The target was a glutaredoxin domain-containing protein from Caudoviricetes, the tailed phages, and the binder was a nanobody directed at a helix and the loop after it. All structures and binding effects described here were inferred by computation, and none was measured.

Target sequence: MMYIIYGKKDCAACDQAQKLLERKGVMHNVLKLDEDYDMEHLMEVCETLECVPPRSFPFIVKAFGLPEGEGDYALTLASLQMELGK

Starting nanobody: QLQLQESGPGLVKPSETLSLTCTVSGGSISNRYLIWGWIRQPPGKGLEWIGDIMHTGITRYNPSLENRVTISVDTSKNQFSLKLSSVTAADTAVYYCARYDLVSLSGGEPDVRGQGTLVTVSS

Folding the sequences together gives this model.
Amino acid sequence: MMYIIYGKKDCAACDQAQKLLERKGVMHNVLKLDEDYDMEHLMEVCETLECVPPRSFPFIVKAFGLPEGEGDYALTLASLQMELGK
Amino acid sequence: QLQLQESGPGLVKPSETLSLTCTVSGGSISNRYLIWGWIRQPPGKGLEWIGDIMHTGITRYNPSLENRVTISVDTSKNQFSLKLSSVTAADTAVYYCARYDLVSLSGGEPDVRGQGTLVTVSS
Repeated sequence: MMYIIYGKKDCAACDQAQKLLERKGVMHNVLKLDEDYDMEHLMEVCETLECVPPRSFPFIVKAFGLPEGEGDYALTLASLQMELGK
Repeated sequence: QLQLQESGPGLVKPSETLSLTCTVSGGSISNRYLIWGWIRQPPGKGLEWIGDIMHTGITRYNPSLENRVTISVDTSKNQFSLKLSSVTAADTAVYYCARYDLVSLSGGEPDVRGQGTLVTVSS
């Protein structure tokens, strides 16, 4: 199981998500807006996943292969915490 | 200036469906970078996010409500709507429609909100 954190510069919630995944020993990548991706790329990801883009950062994707249209591949910090615990 | 206006019945009987429409004026609902949402505020309580929709029809719902909520969009009328089924007194609230701009998002707050409409669930 690998997670991709779509984040941005100076994002405390993004840092919290990264620290959670590090503590749980979960494989992950952290991407930063305007460094590693742009909004067009994020929109393409959301269109592929058939999900509404996040209203805030981080936007977290389960990257265990390409999604097959299952609805639980996109997470917020809160839902990540719920799945993995503190 | 872009404006959002809620419309629909102000009184709904228990067990029935609450139905609201948000009319968008002064701008187009068909925009890849905009999200259209519904929020509510029960009397004496904080704001509660209900759900949102893209102009393509893709939705996201609050998990606590998702089995009772349907949000839809009609781009030809520049409108989006809320249906909340099986209502009880707990669903009495001021309902607001809202716009979120993904390009200028800060903290997940709407950049445009309607003035709100009170919906009362009562016999």

The site included target M39, E40, M43 and E47 on the helix and E50 through F57 in the loop. Numbering runs sequentially along each chain and follows no antibody scheme.

The first step made the swap D101->P in the binder's CDR3, where the aspartate had no consistent contact with the target. It was predicted to be deleterious and was dropped. The variant could not be placed reliably, so contacts offered no explanation.

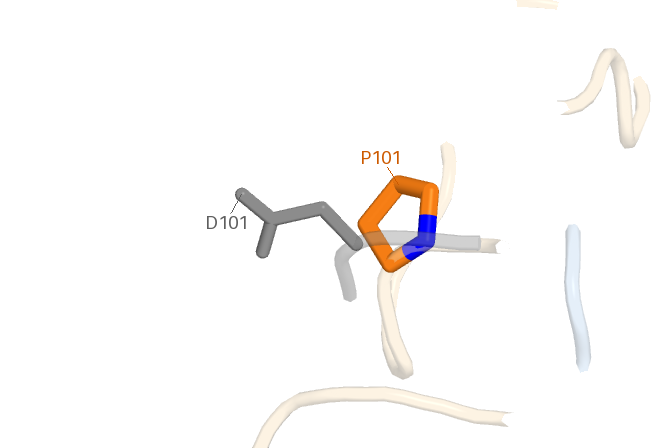
D101->P overlaid on the earlier pose, with the old side chain gray and the new one orange; target residues, blue in other close-ups, were too distant to draw. In every panel, a dashed line is a polar contact in that particular model; the text follows the consensus of the predictions, so the two can differ.

The next step paired R60->E in CDR2 with L102->V in CDR3. R60 had touched target V52 and hydrogen-bonded to the P53 backbone, close to target R55, while L102 lay against target M43 and P53. Computed binding went up, and the pair became the running best. E60 kept the V52 contact and V102 kept P53, while target R55 gained a hydrogen bond with binder Y100 and lost one with the binder's G108 backbone. Relieving repulsion between two arginines may have helped, although neither swap was tested alone.

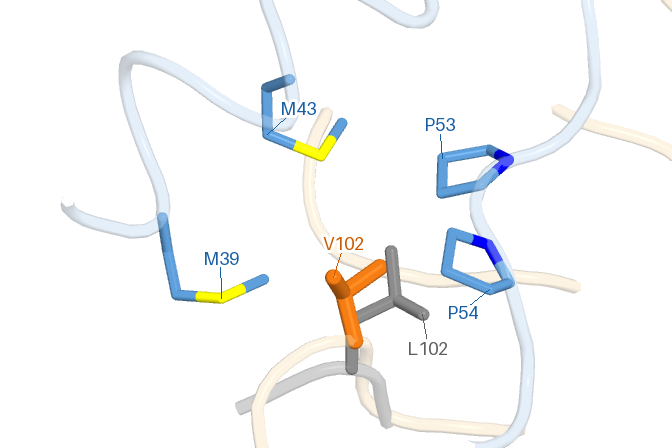
L102->V with target M39, M43, P53 and P54.

I58->H in CDR2 came together with G108->N in CDR3. The isoleucine had rested on target E50 and C51, and the glycine lay by the backbone of target R55. Predicted affinity fell, and neither swap was kept. H58 reached only E50, and N108 merely grazed target R55 and S56. Thinner packing or the loss of glycine's flexibility could have been responsible.

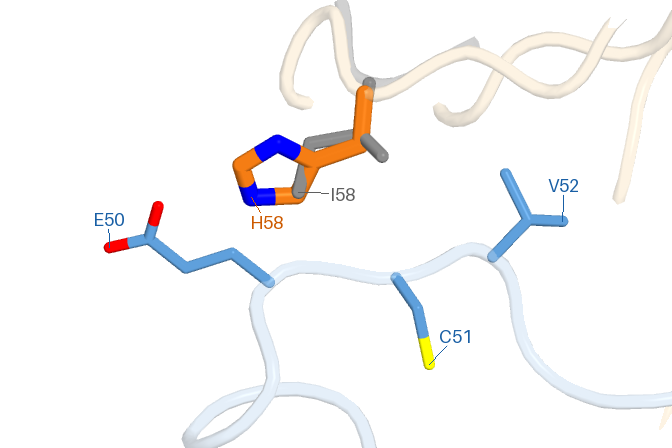
I58->H with target E50, C51 and V52.

M54->Y replaced a CDR2 methionine that sat against target V52 and P53. The swap was expected to enhance affinity and joined the running best. The tyrosine touched only P53, but binder V103 now packed against target P54 and formed backbone hydrogen bonds with P54 and R55. Binder Y33 lost a hydrogen bond to target E40, and binder L105 left target F57. The benefit may have been indirect, with CDR3 settling more closely along the target loop.

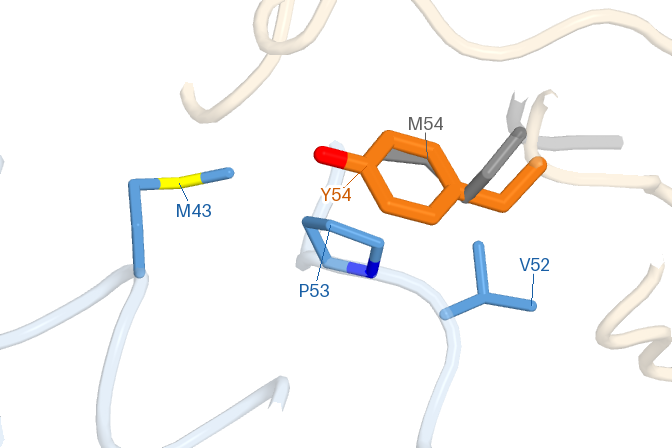
M54->Y with target M43, V52 and P53.

In CDR3, V102->Y changed the valine resting on target P53. Computed binding went down sharply, so the valine stayed. No dependable pose emerged; the ring was plausibly too large for the space between the target's helix and loop.

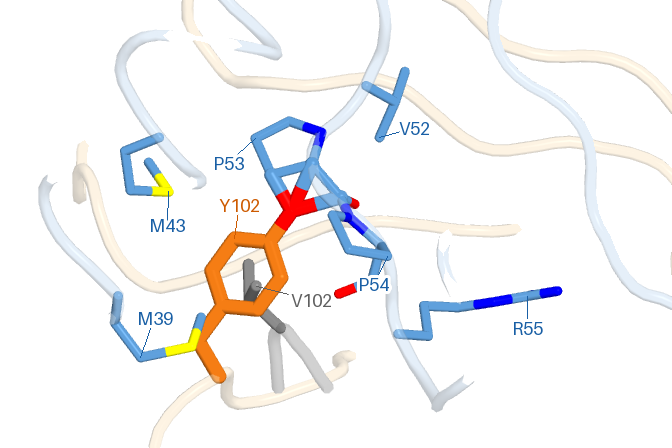
V102->Y with target M39, M43 and V52 through R55.

I58->W was then combined with L105->S. In the running best, I58 touched target E50, C51 and V52, whereas L105 in CDR3 had no lasting partner. The pair was predicted to be beneficial, and both swaps were carried forward. W58 covered target E47, E50 and C51, while S105 also made no regular contact. A broad ring spanning helix and loop was a plausible reason, but the serine's share could not be separated.

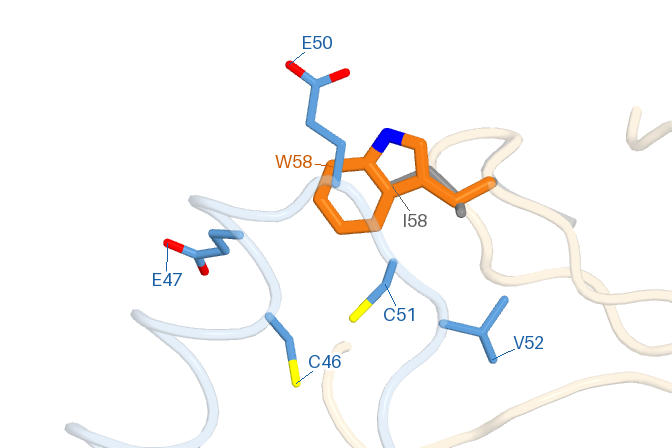
I58->W with target C46, E47, E50, C51 and V52.

V103->D altered a CDR3 residue that packed against target M39, P54 and F57 and paired its backbone with P54 and R55. Predicted affinity fell steeply, and the swap was set aside. Of those contacts, the aspartate retained only M39. Burying a charge among nonpolar side chains is costly, which probably pulled this stretch away from the loop.

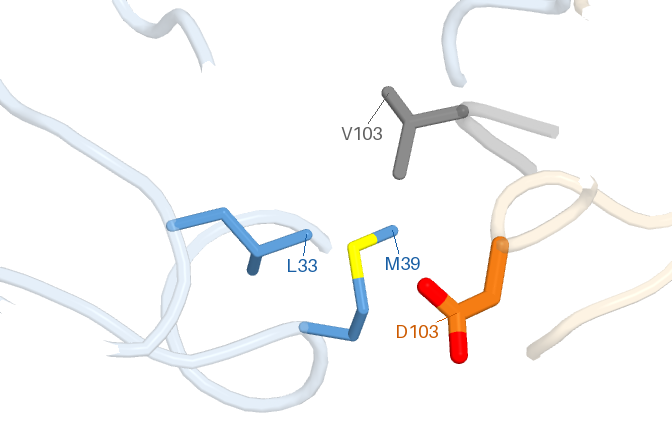
V103->D with target L33 and M39, the earlier binder overlaid on the new pose.

Another step joined R32->V in CDR1 to W58->H. The arginine had formed salt bridges with target E40 and E47 and leaned on M43, and the tryptophan had covered target E47, E50 and C51. Together the swaps were expected to hurt badly, and both were discarded. The complex could not be modelled with confidence. Both removed residues had touched the helix, so the hold on it may have loosened at two points.

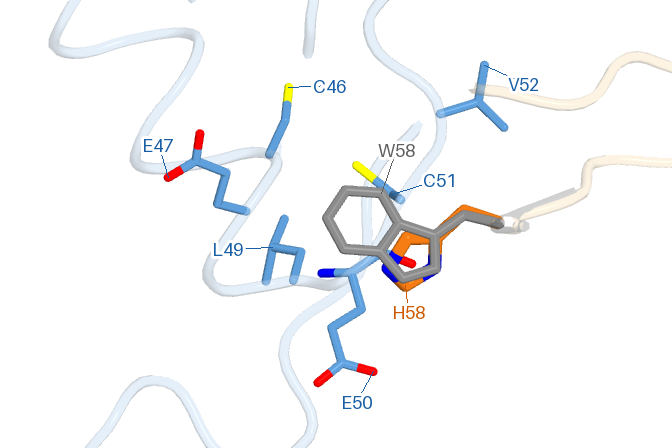
W58->H overlaid on the earlier pose, with target C46, E47 and L49 through V52.

V103->G removed the binder side chain that met target M39, P54 and F57. This was predicted to be roughly neutral, and the running best kept valine. Glycine gave up the packing but preserved both backbone hydrogen bonds with target P54 and R55, suggesting that the main chain mattered more here than the side chain.

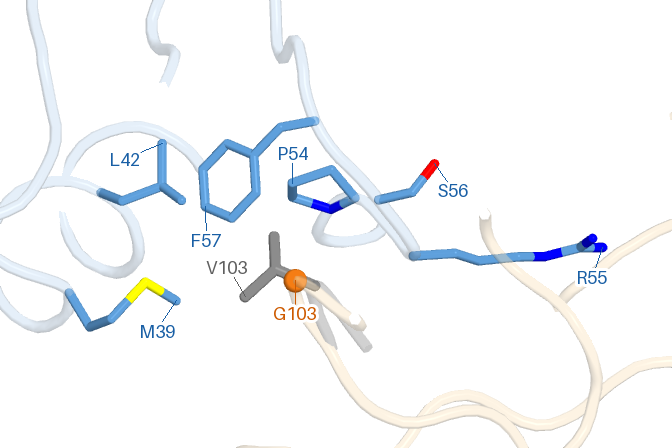
V103->G with target M39, L42 and P54 through F57.

In CDR1, I35->L exchanged a residue lying against target V52, P53 and R55 for its isomer. The swap was predicted to be strongly deleterious and was not kept. Leucine touched the same residues, and binder framework W49 gained contact with R55, so the contacts did not explain the loss. The position of the side chain's branch may have mattered to the fit.

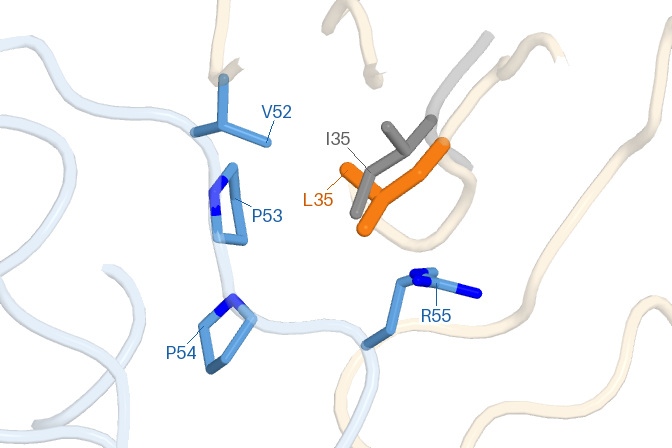
I35->L with target V52, P53, P54 and R55.

Y54->W replaced the CDR2 tyrosine that sat on target P53. Computed binding went far down, leaving the running best unchanged. With no trustworthy pose, the cause was uncertain, but a space that accepted methionine and tyrosine may have been too narrow for tryptophan.

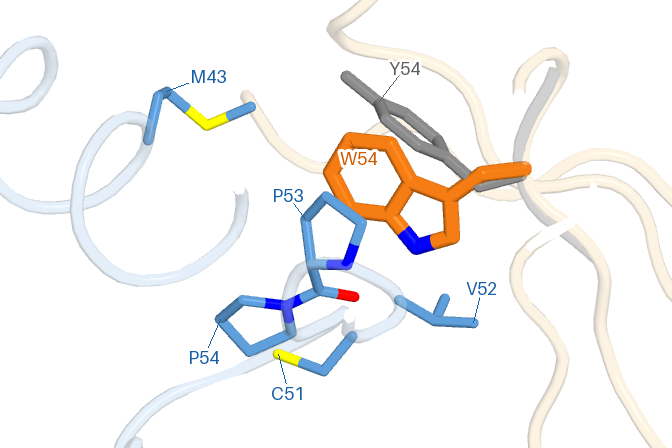
Y54->W overlaid on the earlier pose, with target M43 and C51 through P54.

G108->D put an acid in place of a CDR3 glycine that only brushed target R55 and S56. It was expected to reduce affinity greatly, and glycine was retained. The aspartate hardly engaged either residue. Binder V102 picked up target M39, but binder V103 lost its packing on target P54 and its backbone bonds to P54 and R55. The swap probably reshaped CDR3 without earning a salt bridge in return.

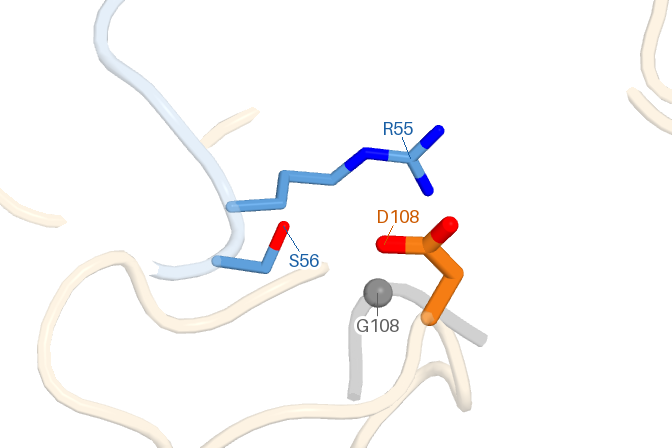
G108->D with target R55 and S56.

V102->W and V103->L changed neighboring valines, the first touching target P53 and the second lying along target M39, P54, R55 and F57. Predicted affinity fell by a wide margin, and both valines stayed. No reliable placement was found. Crowding at binder position 102 would agree with the earlier tyrosine result, though the leucine could also have contributed.

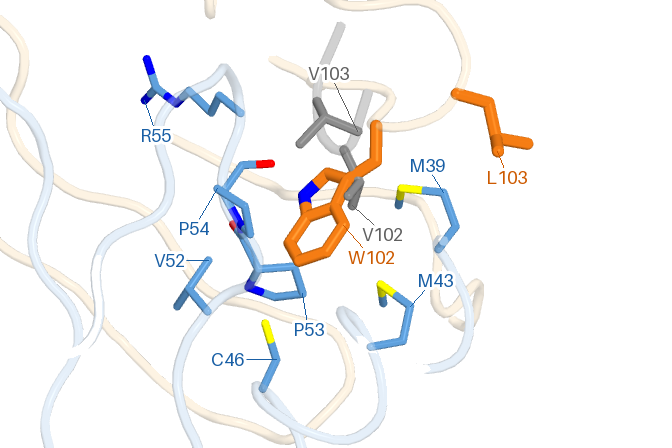
V102->W and V103->L overlaid on the earlier pose, with target M39, M43, C46 and V52 through R55.

In CDR2, D52->A was made alongside E60->D. Binder D52 had formed a salt bridge with target R55, while E60 by now only skimmed target V52. The pair was predicted to be highly deleterious and was dropped. Its binding geometry remained uncertain. Losing the arginine's charge partner seemed the likelier cause, but no variant isolated it.

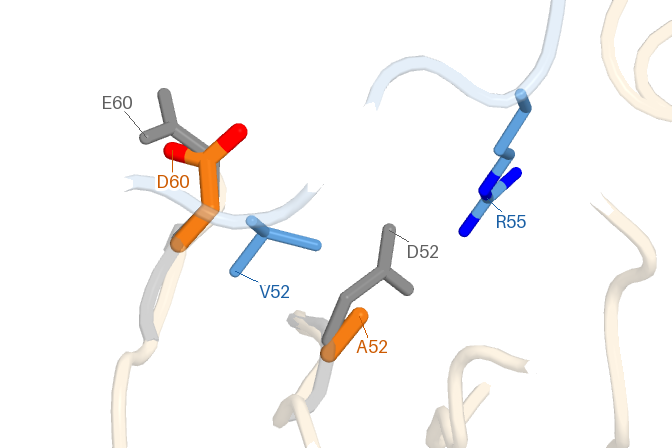
D52->A and E60->D overlaid on the earlier pose, with target V52 and R55.

R32->I changed only the CDR1 arginine that bridged target E40 and E47 and lay across M43. Computed binding went down heavily, so arginine remained. Isoleucine made no salt bridges and scarcely reached M43, and binder V103 lost its packing on target P54 and its backbone bond to R55. The arginine's grip on the helix may therefore have helped align CDR3 as well.

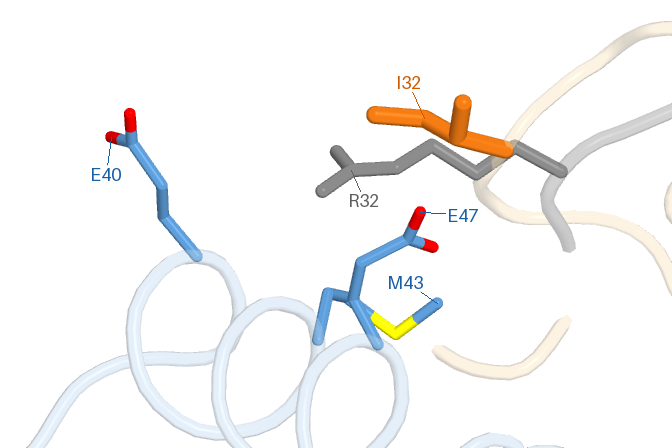
R32->I with target E40, M43 and E47.

Y54->T and G108->I replaced the tyrosine on target P53 and the glycine at the edge of target R55 and S56. This step was expected to hurt considerably, and neither swap was adopted. T54 touched target V52 instead, and I108 found no stable partner. Binder Y33 gained a hydrogen bond to target E40 and binder V102 reached target M43, but target R55 lost its packing with binder I35 and its backbone bond with binder V103. The new helix contacts apparently could not offset a looser hold on the loop.

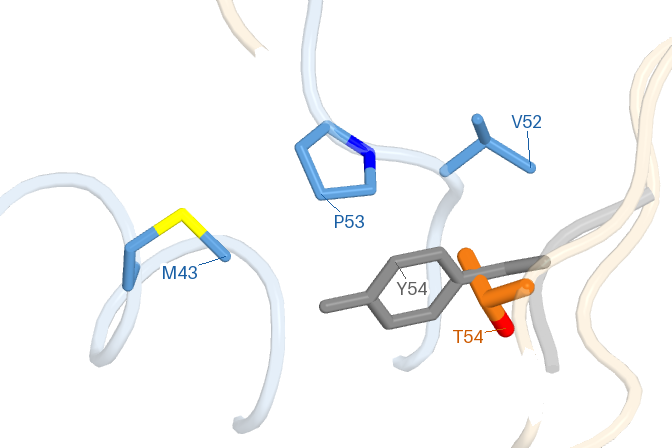
Y54->T with target M43, V52 and P53.

D101->P was tried again, now on a running best whose aspartate lightly touched target P54 and R55. Predicted affinity rose, and the swap was kept. Proline only grazed R55, so direct contact did not account for the gain. Proline restricts the backbone, and it may have steadied a CDR3 shape that became favorable only after the intervening swaps, which would also fit its predicted cost in the starting design.

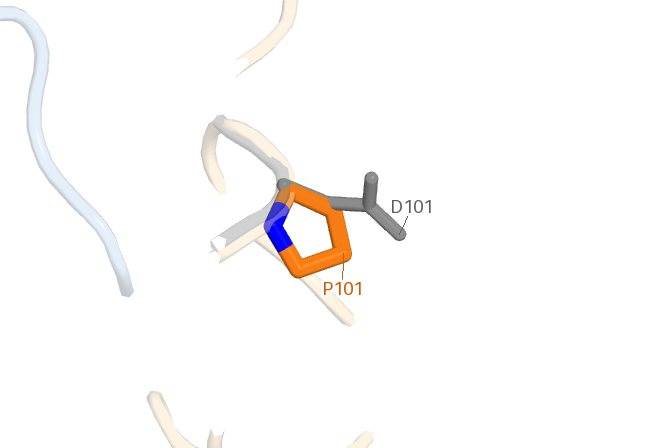
D101->P, with no target residue near enough to draw.

That variant was the best overall, with far better predicted binding than the start. It carried M54->Y, I58->W, R60->E, D101->P, L102->V and L105->S.

Final nanobody: QLQLQESGPGLVKPSETLSLTCTVSGGSISNRYLIWGWIRQPPGKGLEWIGDIYHTGWTEYNPSLENRVTISVDTSKNQFSLKLSSVTAADTAVYYCARYPVVSSSGGEPDVRGQGTLVTVSS

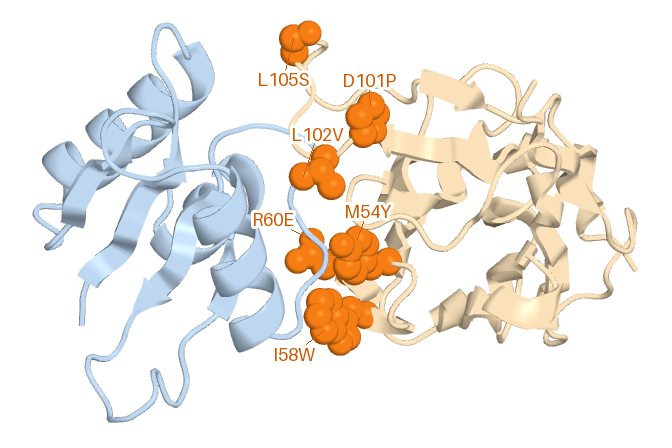
The whole final complex, with the target pale blue, the binder pale orange and the side chains that differ from the start as orange spheres.

The predictions favored a binder that held both helix and loop, as the confidently modelled final interface did. On the helix, that meant an arginine at binder position 32 to pair with target E40 and E47, with binder Y33 beside it on target M43. Around target P53, they favored closely sized binder side chains: isoleucine at 35, tyrosine at 54 and a compact nonpolar residue at 102. Tryptophan at 58 extended the contact across target E47, E50 and C51. Target R55 was met by the binder's acidic D52, by Y100 and by backbone hydrogen bonds from positions 103, 104 and 108. Proline at 101 helped only in the later design, and E60, V102, W58 and S105 were each introduced as half of a pair.

The predictions disfavored large aromatics at binder position 102, tryptophan at 54, leucine at 35, aspartate at 103 and every variant that replaced G108 or removed the charge of R32 or D52. Across the series, they favored keeping the CDR3 backbone paired with target P54 and R55, even where the side-chain packing at position 103 could be spared.